User: The target is the AbiEi antitoxin C-terminal domain-containing protein from a Deltaproteobacteria bacterium.

Target sequence: MELGAARIEFLPHPHALRRRRAQMLGTRTVDRRGRSLRVTGPEHTLLDGFRHPDRVGGLQELVESAAGFGVLDLALLRKLLETYGEKRLWAAAGWFLERHQQGFFVPPEYLASMAPHRPAAPRYLERGRRGGKLFSRWNLIVPPALASAAEPDEA

Starting minibinder sequence: MKKIIVNQDAAGQNDDGSLQHIERLIIDDSNAKDYKVILTKDGNSITLYIYNKKTKKTMTLDVDVEDVLELV

This is the structural model for those sequences.
Amino acid sequence: MELGAARIEFLPHPHALRRRRAQMLGTRTVDRRGRSLRVTGPEHTLLDGFRHPDRVGGLQELVESAAGFGVLDLALLRKLLETYGEKRLWAAAGWFLERHQQGFFVPPEYLASMAPHRPAAPRYLERGRRGGKLFSRWNLIVPPALASAAEPDEA
Amino acid sequence: MKKIIVNQDAAGQNDDGSLQHIERLIIDDSNAKDYKVILTKDGNSITLYIYNKKTKKTMTLDVDVEDVLELV
């Protein structure tokens, strides 16, 4: 069954990536019926989803789909986070990786190295949603549905 | 003449740690004398430290650079 809501939206590259000439960072070429298409890899896709969840079916869909990526290149993810330079993205990525730490084999020191990049004041993970749970490690306010499902058993 | 406009949902953090939801923040000539504002930029993030001279309390706001410059 074809998705009846297939949309193609022409979006400019984010200003941070254009300014640093990093538009191709975390992308790859795929062949589709003899055409060469450039697509974002999992790392870039994750961050773009956090930047614009409405463009990827919503934040819940993003988080659930991204949990299934299997492997994330953590060095590349960090380079993308540094290039974007948005503290909210550092917080969102850190929260996500902590939530799925065992599944992505995220070293504890990698998470510790992310925390200093968090916003100086709390940020909403999802705009337009008042309230939620504050994760102080990341200074990130997470919607209750995502917060309760993601709470790790603290080790 | 100088204006600070944050036209987005944001969480302001007060001195006591409590959060204040901000739908839109405008500081301009009409109210600027009531506030002292320190703005720091780090990459594409901006932190605003907004001191209210009447209440003597500070609210801290973290936003993206893209969200601060709106049409007035």

All structures here are computed models, and the binding outcomes drawn from them are predictions, not measurements.

What happens when the binder takes p.Gln8Glu and p.Val72Glu?

Reply: The pair is predicted to strengthen binding, and becomes the baseline. Gln8, in a binder loop, hydrogen-bonds to target Arg127, whereas Glu8 rests against that arginine. The pose shifts, and binder Asp9 now meets target Gly128. Binder position 72 has no lasting contact either way. A negative charge beside arginine is plausibly favorable, but neither change is tested alone.

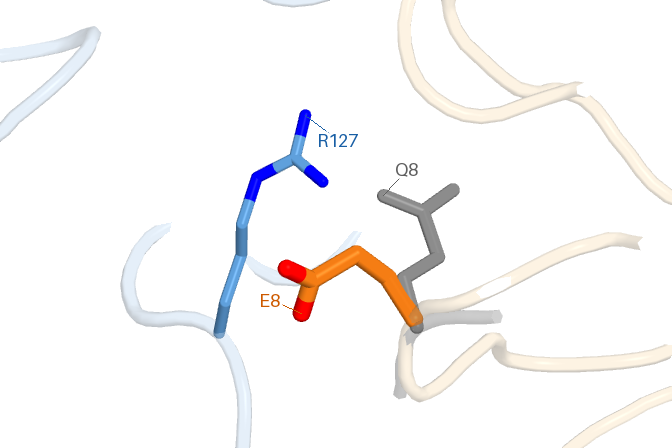
The p.Gln8Glu site, with the old side chain in gray, the new one in orange and target Arg127 in blue. In every panel, a dashed line is a polar contact in that particular model; the text counts only contacts that most of the models share.

User: What about p.Asn7Val, p.Asp9Leu and p.Asn44Ala?

Reply: This variant is predicted to be strongly deleterious, and yields no reliable pose. All three sit in binder loops. In the baseline, Asn7 has no stable contact, Asp9 touches target Gly128, and Asn44 hydrogen-bonds to the backbone of target Tyr84 and Gly85. Alanine cannot make side-chain hydrogen bonds, which may contribute.

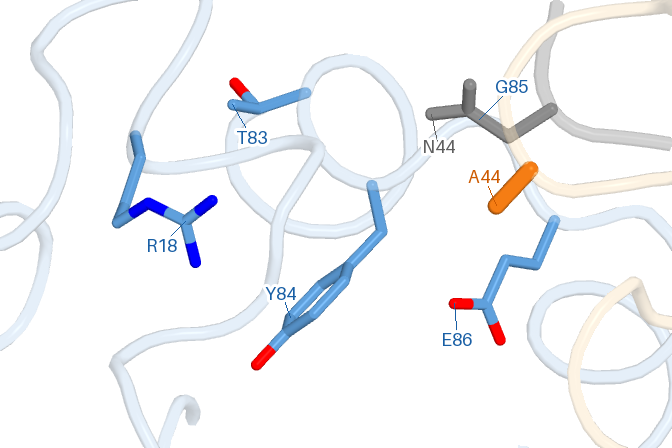
The p.Asn44Ala change beside target Arg18, Tyr84 and Gly85.

User: How does p.Ala11Met fare?

Reply: It is predicted to be neutral, so the baseline stays. Ala11, on binder strand 2, lies against target Tyr124, and the longer methionine also reaches target Pro122 and Ile141. However, the pose shifts and binder Asp9 leaves target Gly128, perhaps offsetting the added nonpolar contact.

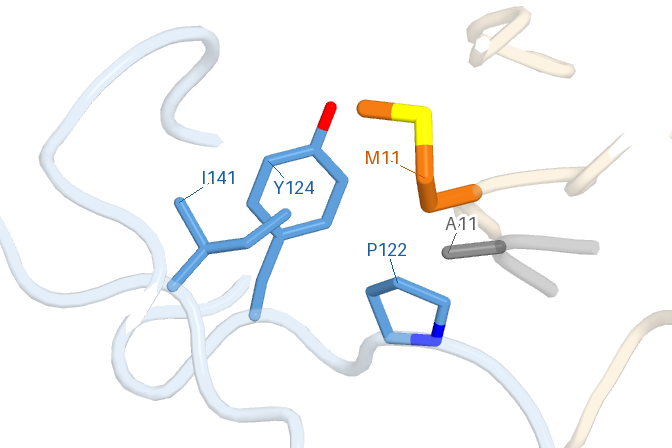
The p.Ala11Met change with target Pro122, Tyr124 and Ile141.

User: And p.Ala11Lys with p.Asp42Ser and p.Thr47Met?

Reply: Together they are predicted to weaken binding greatly, leaving no dependable model of the complex. In the baseline, binder Ala11 touches target Tyr124, Asp42 on strand 4 forms a salt bridge with target Lys87, and Thr47 on strand 5 meets target Ala120. Serine removes the bridging charge while the other two changes add bulk, and any of these could be responsible.

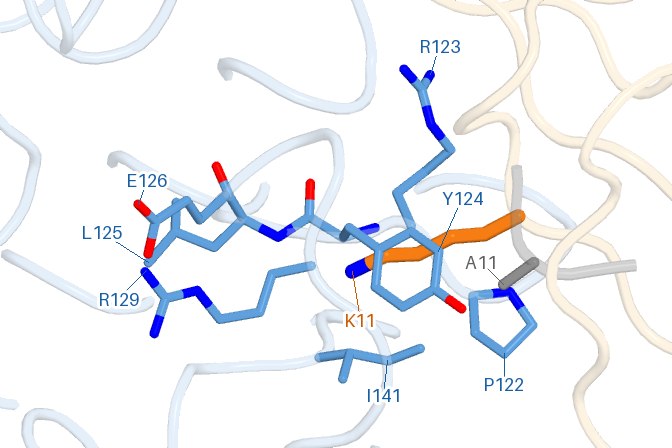
The p.Ala11Lys change overlaid on the baseline pose, near target Pro122, Tyr124 and Ile141.

User: What does p.Asp9Pro do?

Reply: Proline is predicted to be beneficial here, and is carried into the baseline. Both residues lie against target Gly128, though the pose shifts. With the partner unchanged, the contacts offer little explanation. Proline restricts the backbone, so it may hold this binder loop in a suitable shape.

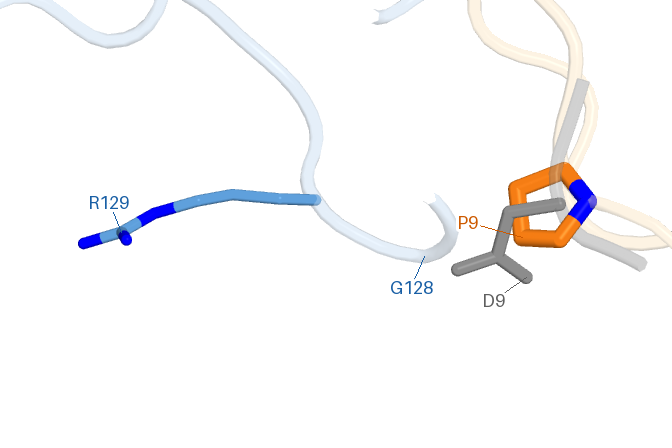
The p.Asp9Pro change next to target Gly128 and Arg129.

User: What follows from p.Val65Glu?

Reply: This change is predicted to weaken binding, and is dropped. Val65, in a binder loop, has no consistent partner. Glu65 hydrogen-bonds to target His15, and binder Asn44 also gains a hydrogen bond and packing with that histidine. These gains do not explain the loss, a reminder that extra contacts need not improve a design.

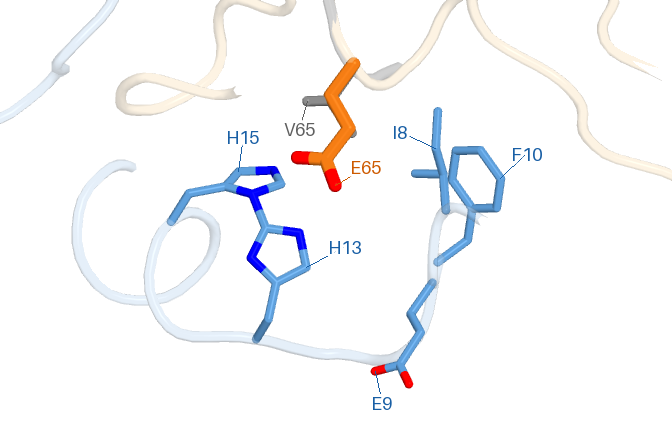
The p.Val65Glu change near target Phe10, His13 and His15.

User: How about p.His21Asn and p.Asp62Val?

Reply: The combination is predicted to be highly deleterious, and the binder cannot be placed with confidence. His21, on binder strand 3, normally hydrogen-bonds to target Tyr124 and lies against it and target Arg130. Asp62, on binder strand 6, contacts target Pro119 and hydrogen-bonds with target Ala120 and Arg123. Asparagine lacks the ring and valine the carboxylate, so either loss could matter.

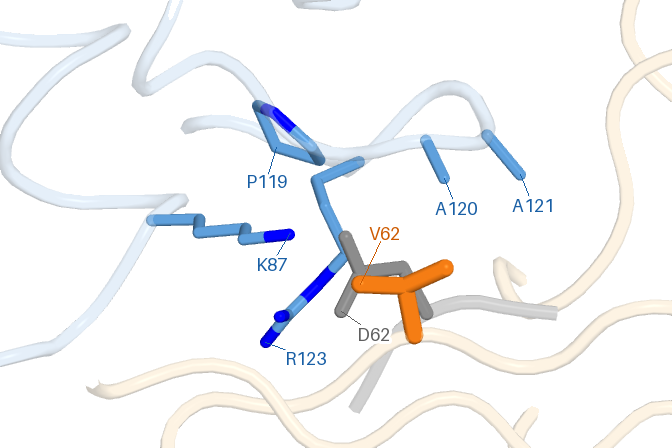
The p.Asp62Val change overlaid on the baseline pose, with target Pro119, Ala120 and Arg123.

User: What is the effect of p.Ser18Thr, p.Leu19Ile and p.Thr60Ile?

Reply: They are predicted to leave binding about the same, and the baseline holds. On binder strand 3, position 18 has no regular partner before or after, while Ile19 keeps leucine's contact with target Pro122 and adds target Ile141. On strand 6, Ile60 meets target Ala121 as threonine does. The pose shifts and binder Thr47 loses target Ala120, so gains and losses may balance.

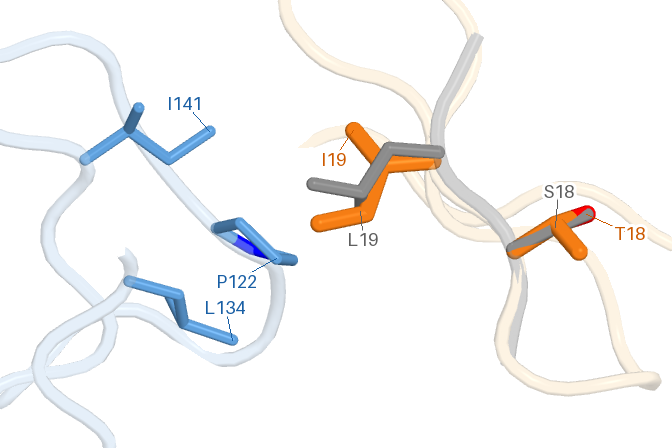
The p.Leu19Ile and p.Ser18Thr changes with target Pro122, Leu134 and Ile141.

User: And p.Pro9Asn with p.Gln13Val?

Reply: This pair is predicted to weaken binding sharply. Binder Asn9 still touches target Gly128. Val13, on binder strand 2, keeps glutamine's contact with target Pro122 and adds target Ala121, which binder Thr60 no longer reaches. Losing proline's rigidity or the Thr60 contact might be costly, but the two changes cannot be separated.

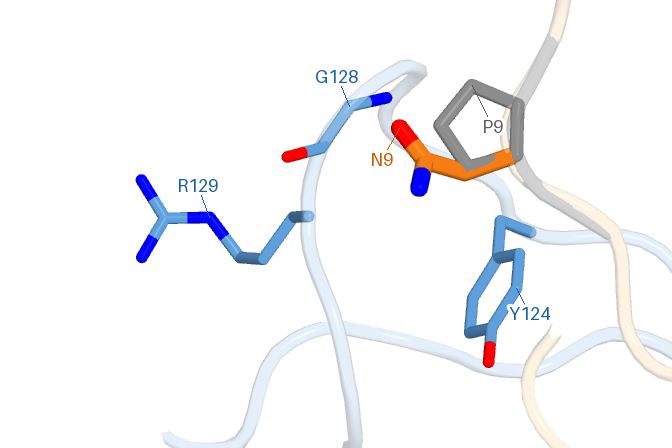
The p.Pro9Asn change beside target Tyr124, Gly128 and Arg129.

User: What does p.Thr60Ile do alone?

Reply: By itself it is predicted to be neutral, and is not adopted. The pose shifts, but isoleucine preserves the contact with target Ala121. Both side chains branch at the beta carbon, suggesting that shape matters more here than threonine's hydroxyl.

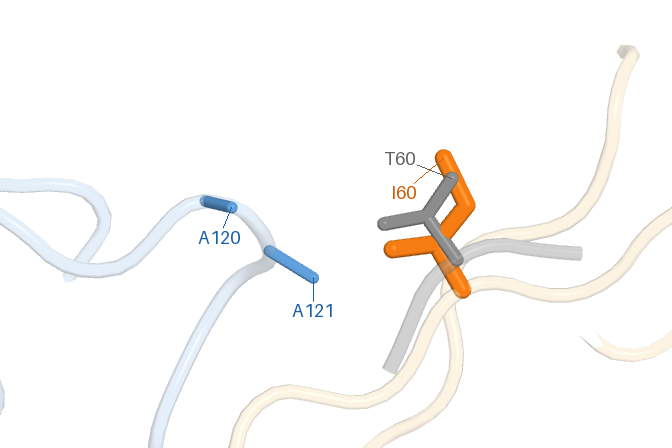
The p.Thr60Ile change with target Ala120 and Ala121.

User: How does p.Glu23Arg turn out?

Reply: It is predicted to be severely deleterious, with no trustworthy pose. Glu23, in a binder loop, forms a salt bridge with target Arg130. Reversing the charge removes that attraction and probably sets two positive side chains against each other.

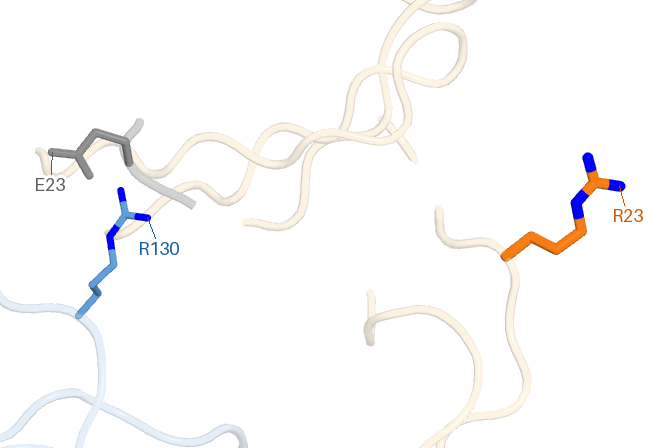
The p.Glu23Arg change overlaid on the baseline pose, beside target Arg130.

User: What about p.Thr60Ser?

Reply: Serine is predicted to weaken binding substantially. Binder Thr60 sits against target Ala121, which Ser60 only grazes. The pose shifts, and binder Thr47 parts from target Ala120. Since isoleucine is tolerated, the likely cause is the missing methyl group, which leaves too little side chain to pack there.

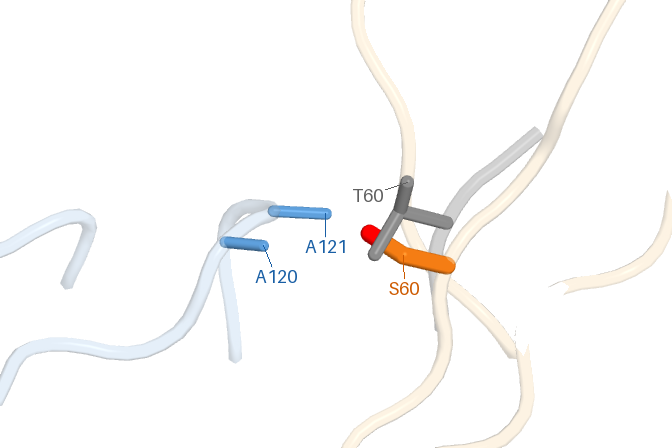
The p.Thr60Ser change with target Ala120 and Ala121.

User: What comes of p.Gln13Trp, p.Leu61Gly and p.Glu66Thr?

Reply: These are predicted to be very deleterious, and no convincing pose emerges. In the baseline, binder Gln13 lies on target Pro122, Leu61 skims target Ala121, and the loop residue Glu66 bridges to target Arg51 while close to the like-charged target Glu86. Tryptophan may crowd its site, glycine may loosen binder strand 6, and threonine cannot keep the salt bridge. Their individual shares are unknown.

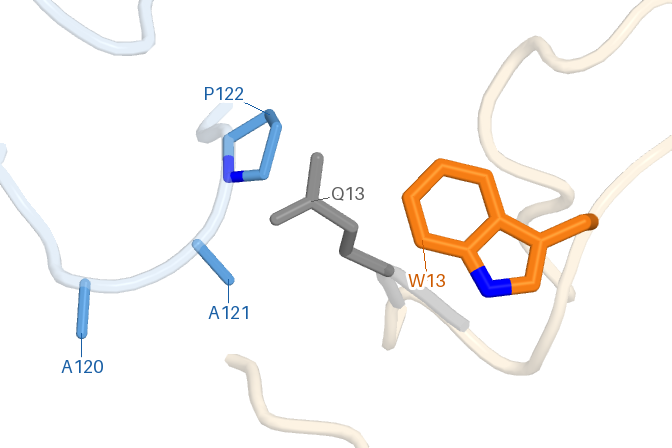
The p.Gln13Trp change overlaid on the baseline pose, with target Ala120, Ala121 and Pro122.

User: And p.Ala10Leu, p.Leu19Ile and p.Thr60Ile?

Reply: This variant is predicted to strengthen binding, and all three changes enter the baseline. Their own partners stay the same: position 10, on binder strand 2, brushes target Tyr124, position 19 meets target Pro122, and position 60 meets target Ala121. Elsewhere, binder Glu8 gains a salt bridge to target Arg123, which may help, and binder Thr47 loses target Ala120. The earlier neutral variant with both isoleucines hints at a role for Leu10, but it also carries p.Ser18Thr, so the comparison is imperfect.

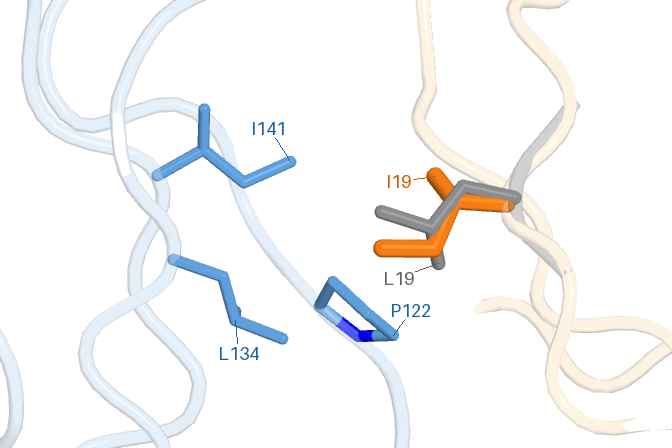
The p.Leu19Ile change near target Pro122, Leu134 and Ile141.

User: How do p.Gln13Leu, p.Asp29Glu and p.Val65Glu compare?

Reply: As a set they are predicted to be neutral, and are not kept. Binder Gln13 rests on target Pro122, whereas Leu13 only skims target Ala120, Ala121 and Pro122. Binder loop position 29 has no persistent contact either way. Val65 touches target His15 in this baseline, as does Glu65, while binder Asn44 loses a hydrogen bond to target Arg18. The contacts leave unclear why Glu65 is tolerated in this setting.

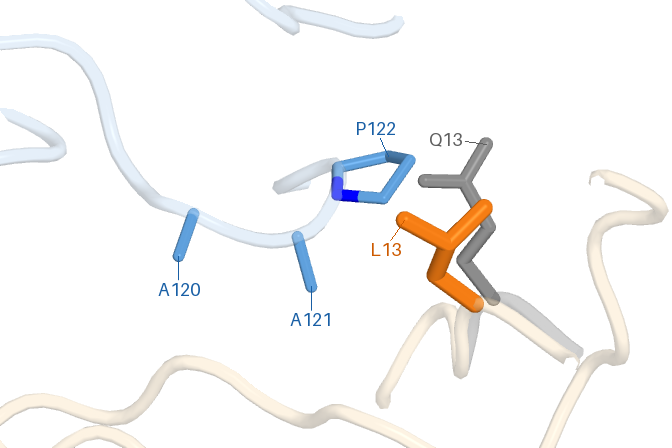
The p.Gln13Leu change beside target Ala120, Ala121 and Pro122.

User: What happens with p.Arg24Lys?

Reply: Binding is predicted to be essentially unchanged, so the baseline keeps Arg24. Neither residue in this binder loop engages the target steadily, and both are positive, which probably explains the tolerance.

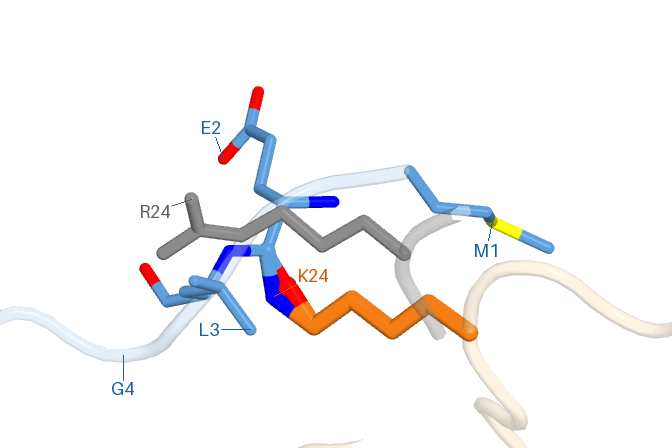
The p.Arg24Lys change with target Met1, Glu2, Leu3 and Gly4.

User: What about p.Tyr51Arg and p.Asp64Trp?

Reply: They are predicted to weaken binding by a wide margin. Tyr51, on binder strand 5, lies against target Met1, a contact that arginine loses. Asp64, in a binder loop, forms salt bridges with target Arg88, Arg123 and Arg127 despite the nearby target Glu86. Trp64 merely leans on target His15 and Glu86. The pose shifts, breaking hydrogen bonds from binder Asn44 to target Arg18 and Gly85, and from binder Ser45 to target Lys87. Removing an acid from among arginines is a plausible cause, although it is not isolated.

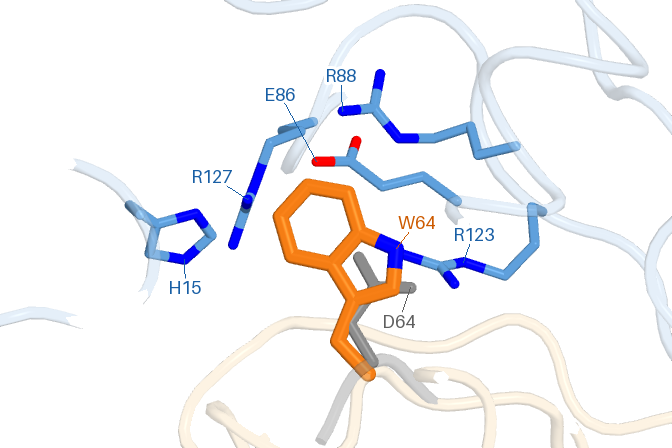
The p.Asp64Trp change among target His15, Glu86, Arg88, Arg123 and Arg127.

User: Which design is best overall?

Reply: It is the one carrying p.Gln8Glu, p.Asp9Pro, p.Ala10Leu, p.Leu19Ile, p.Thr60Ile and p.Val72Glu. Together these are predicted to strengthen binding greatly over the start, and the interface is modeled with confidence.

Final sequence: MKKIIVNEPLAGQNDDGSIQHIERLIIDDSNAKDYKVILTKDGNSITLYIYNKKTKKTMILDVDVEDVLELE

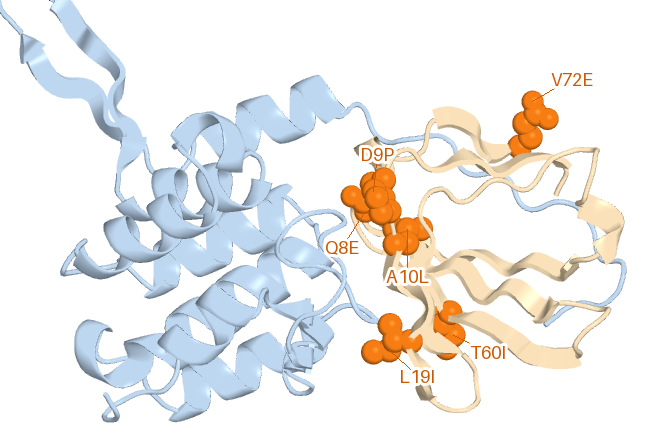
The whole final complex, with the target in pale blue, the binder in pale orange and the side chains that differ from the start as orange spheres.

User: What does this target want from a binder?

Reply: The predictions favor acidic side chains facing the target's basic ones. In the final model, binder Glu8, Asp62, Asp64 and Asp67 pair with the target cluster of Arg88, Arg123 and Arg127. Binder Asp42 pairs with target Lys87, and binder Glu66 with target Arg19 and Arg51.

They also favor close packing along the target loop from Pro119 to Arg130. On the binder, that means proline at 9, a branched threonine or isoleucine at 60, and leucine or isoleucine at 19, alongside Ala11, Gln13 and the hydrogen-bonding ring of His21. Small polar residues, binder Asn44 and Ser45, bond to the target backbone at Tyr84, Gly85 and Lys87. Nonpolar binder Leu39, Ile46 and Leu71 cover target Ile8 and Phe10, though no variant tests them.

The clearest things to avoid, each predicted to be strongly deleterious alone, are arginine at binder position 23 and serine at 60. Glutamate at 65 is unfavorable alone, though tolerated in one combination. The predictions also favor keeping binder His21, Asp42, Asn44, Asp62, Asp64 and Glu66, with less certainty, because each is replaced only alongside other changes.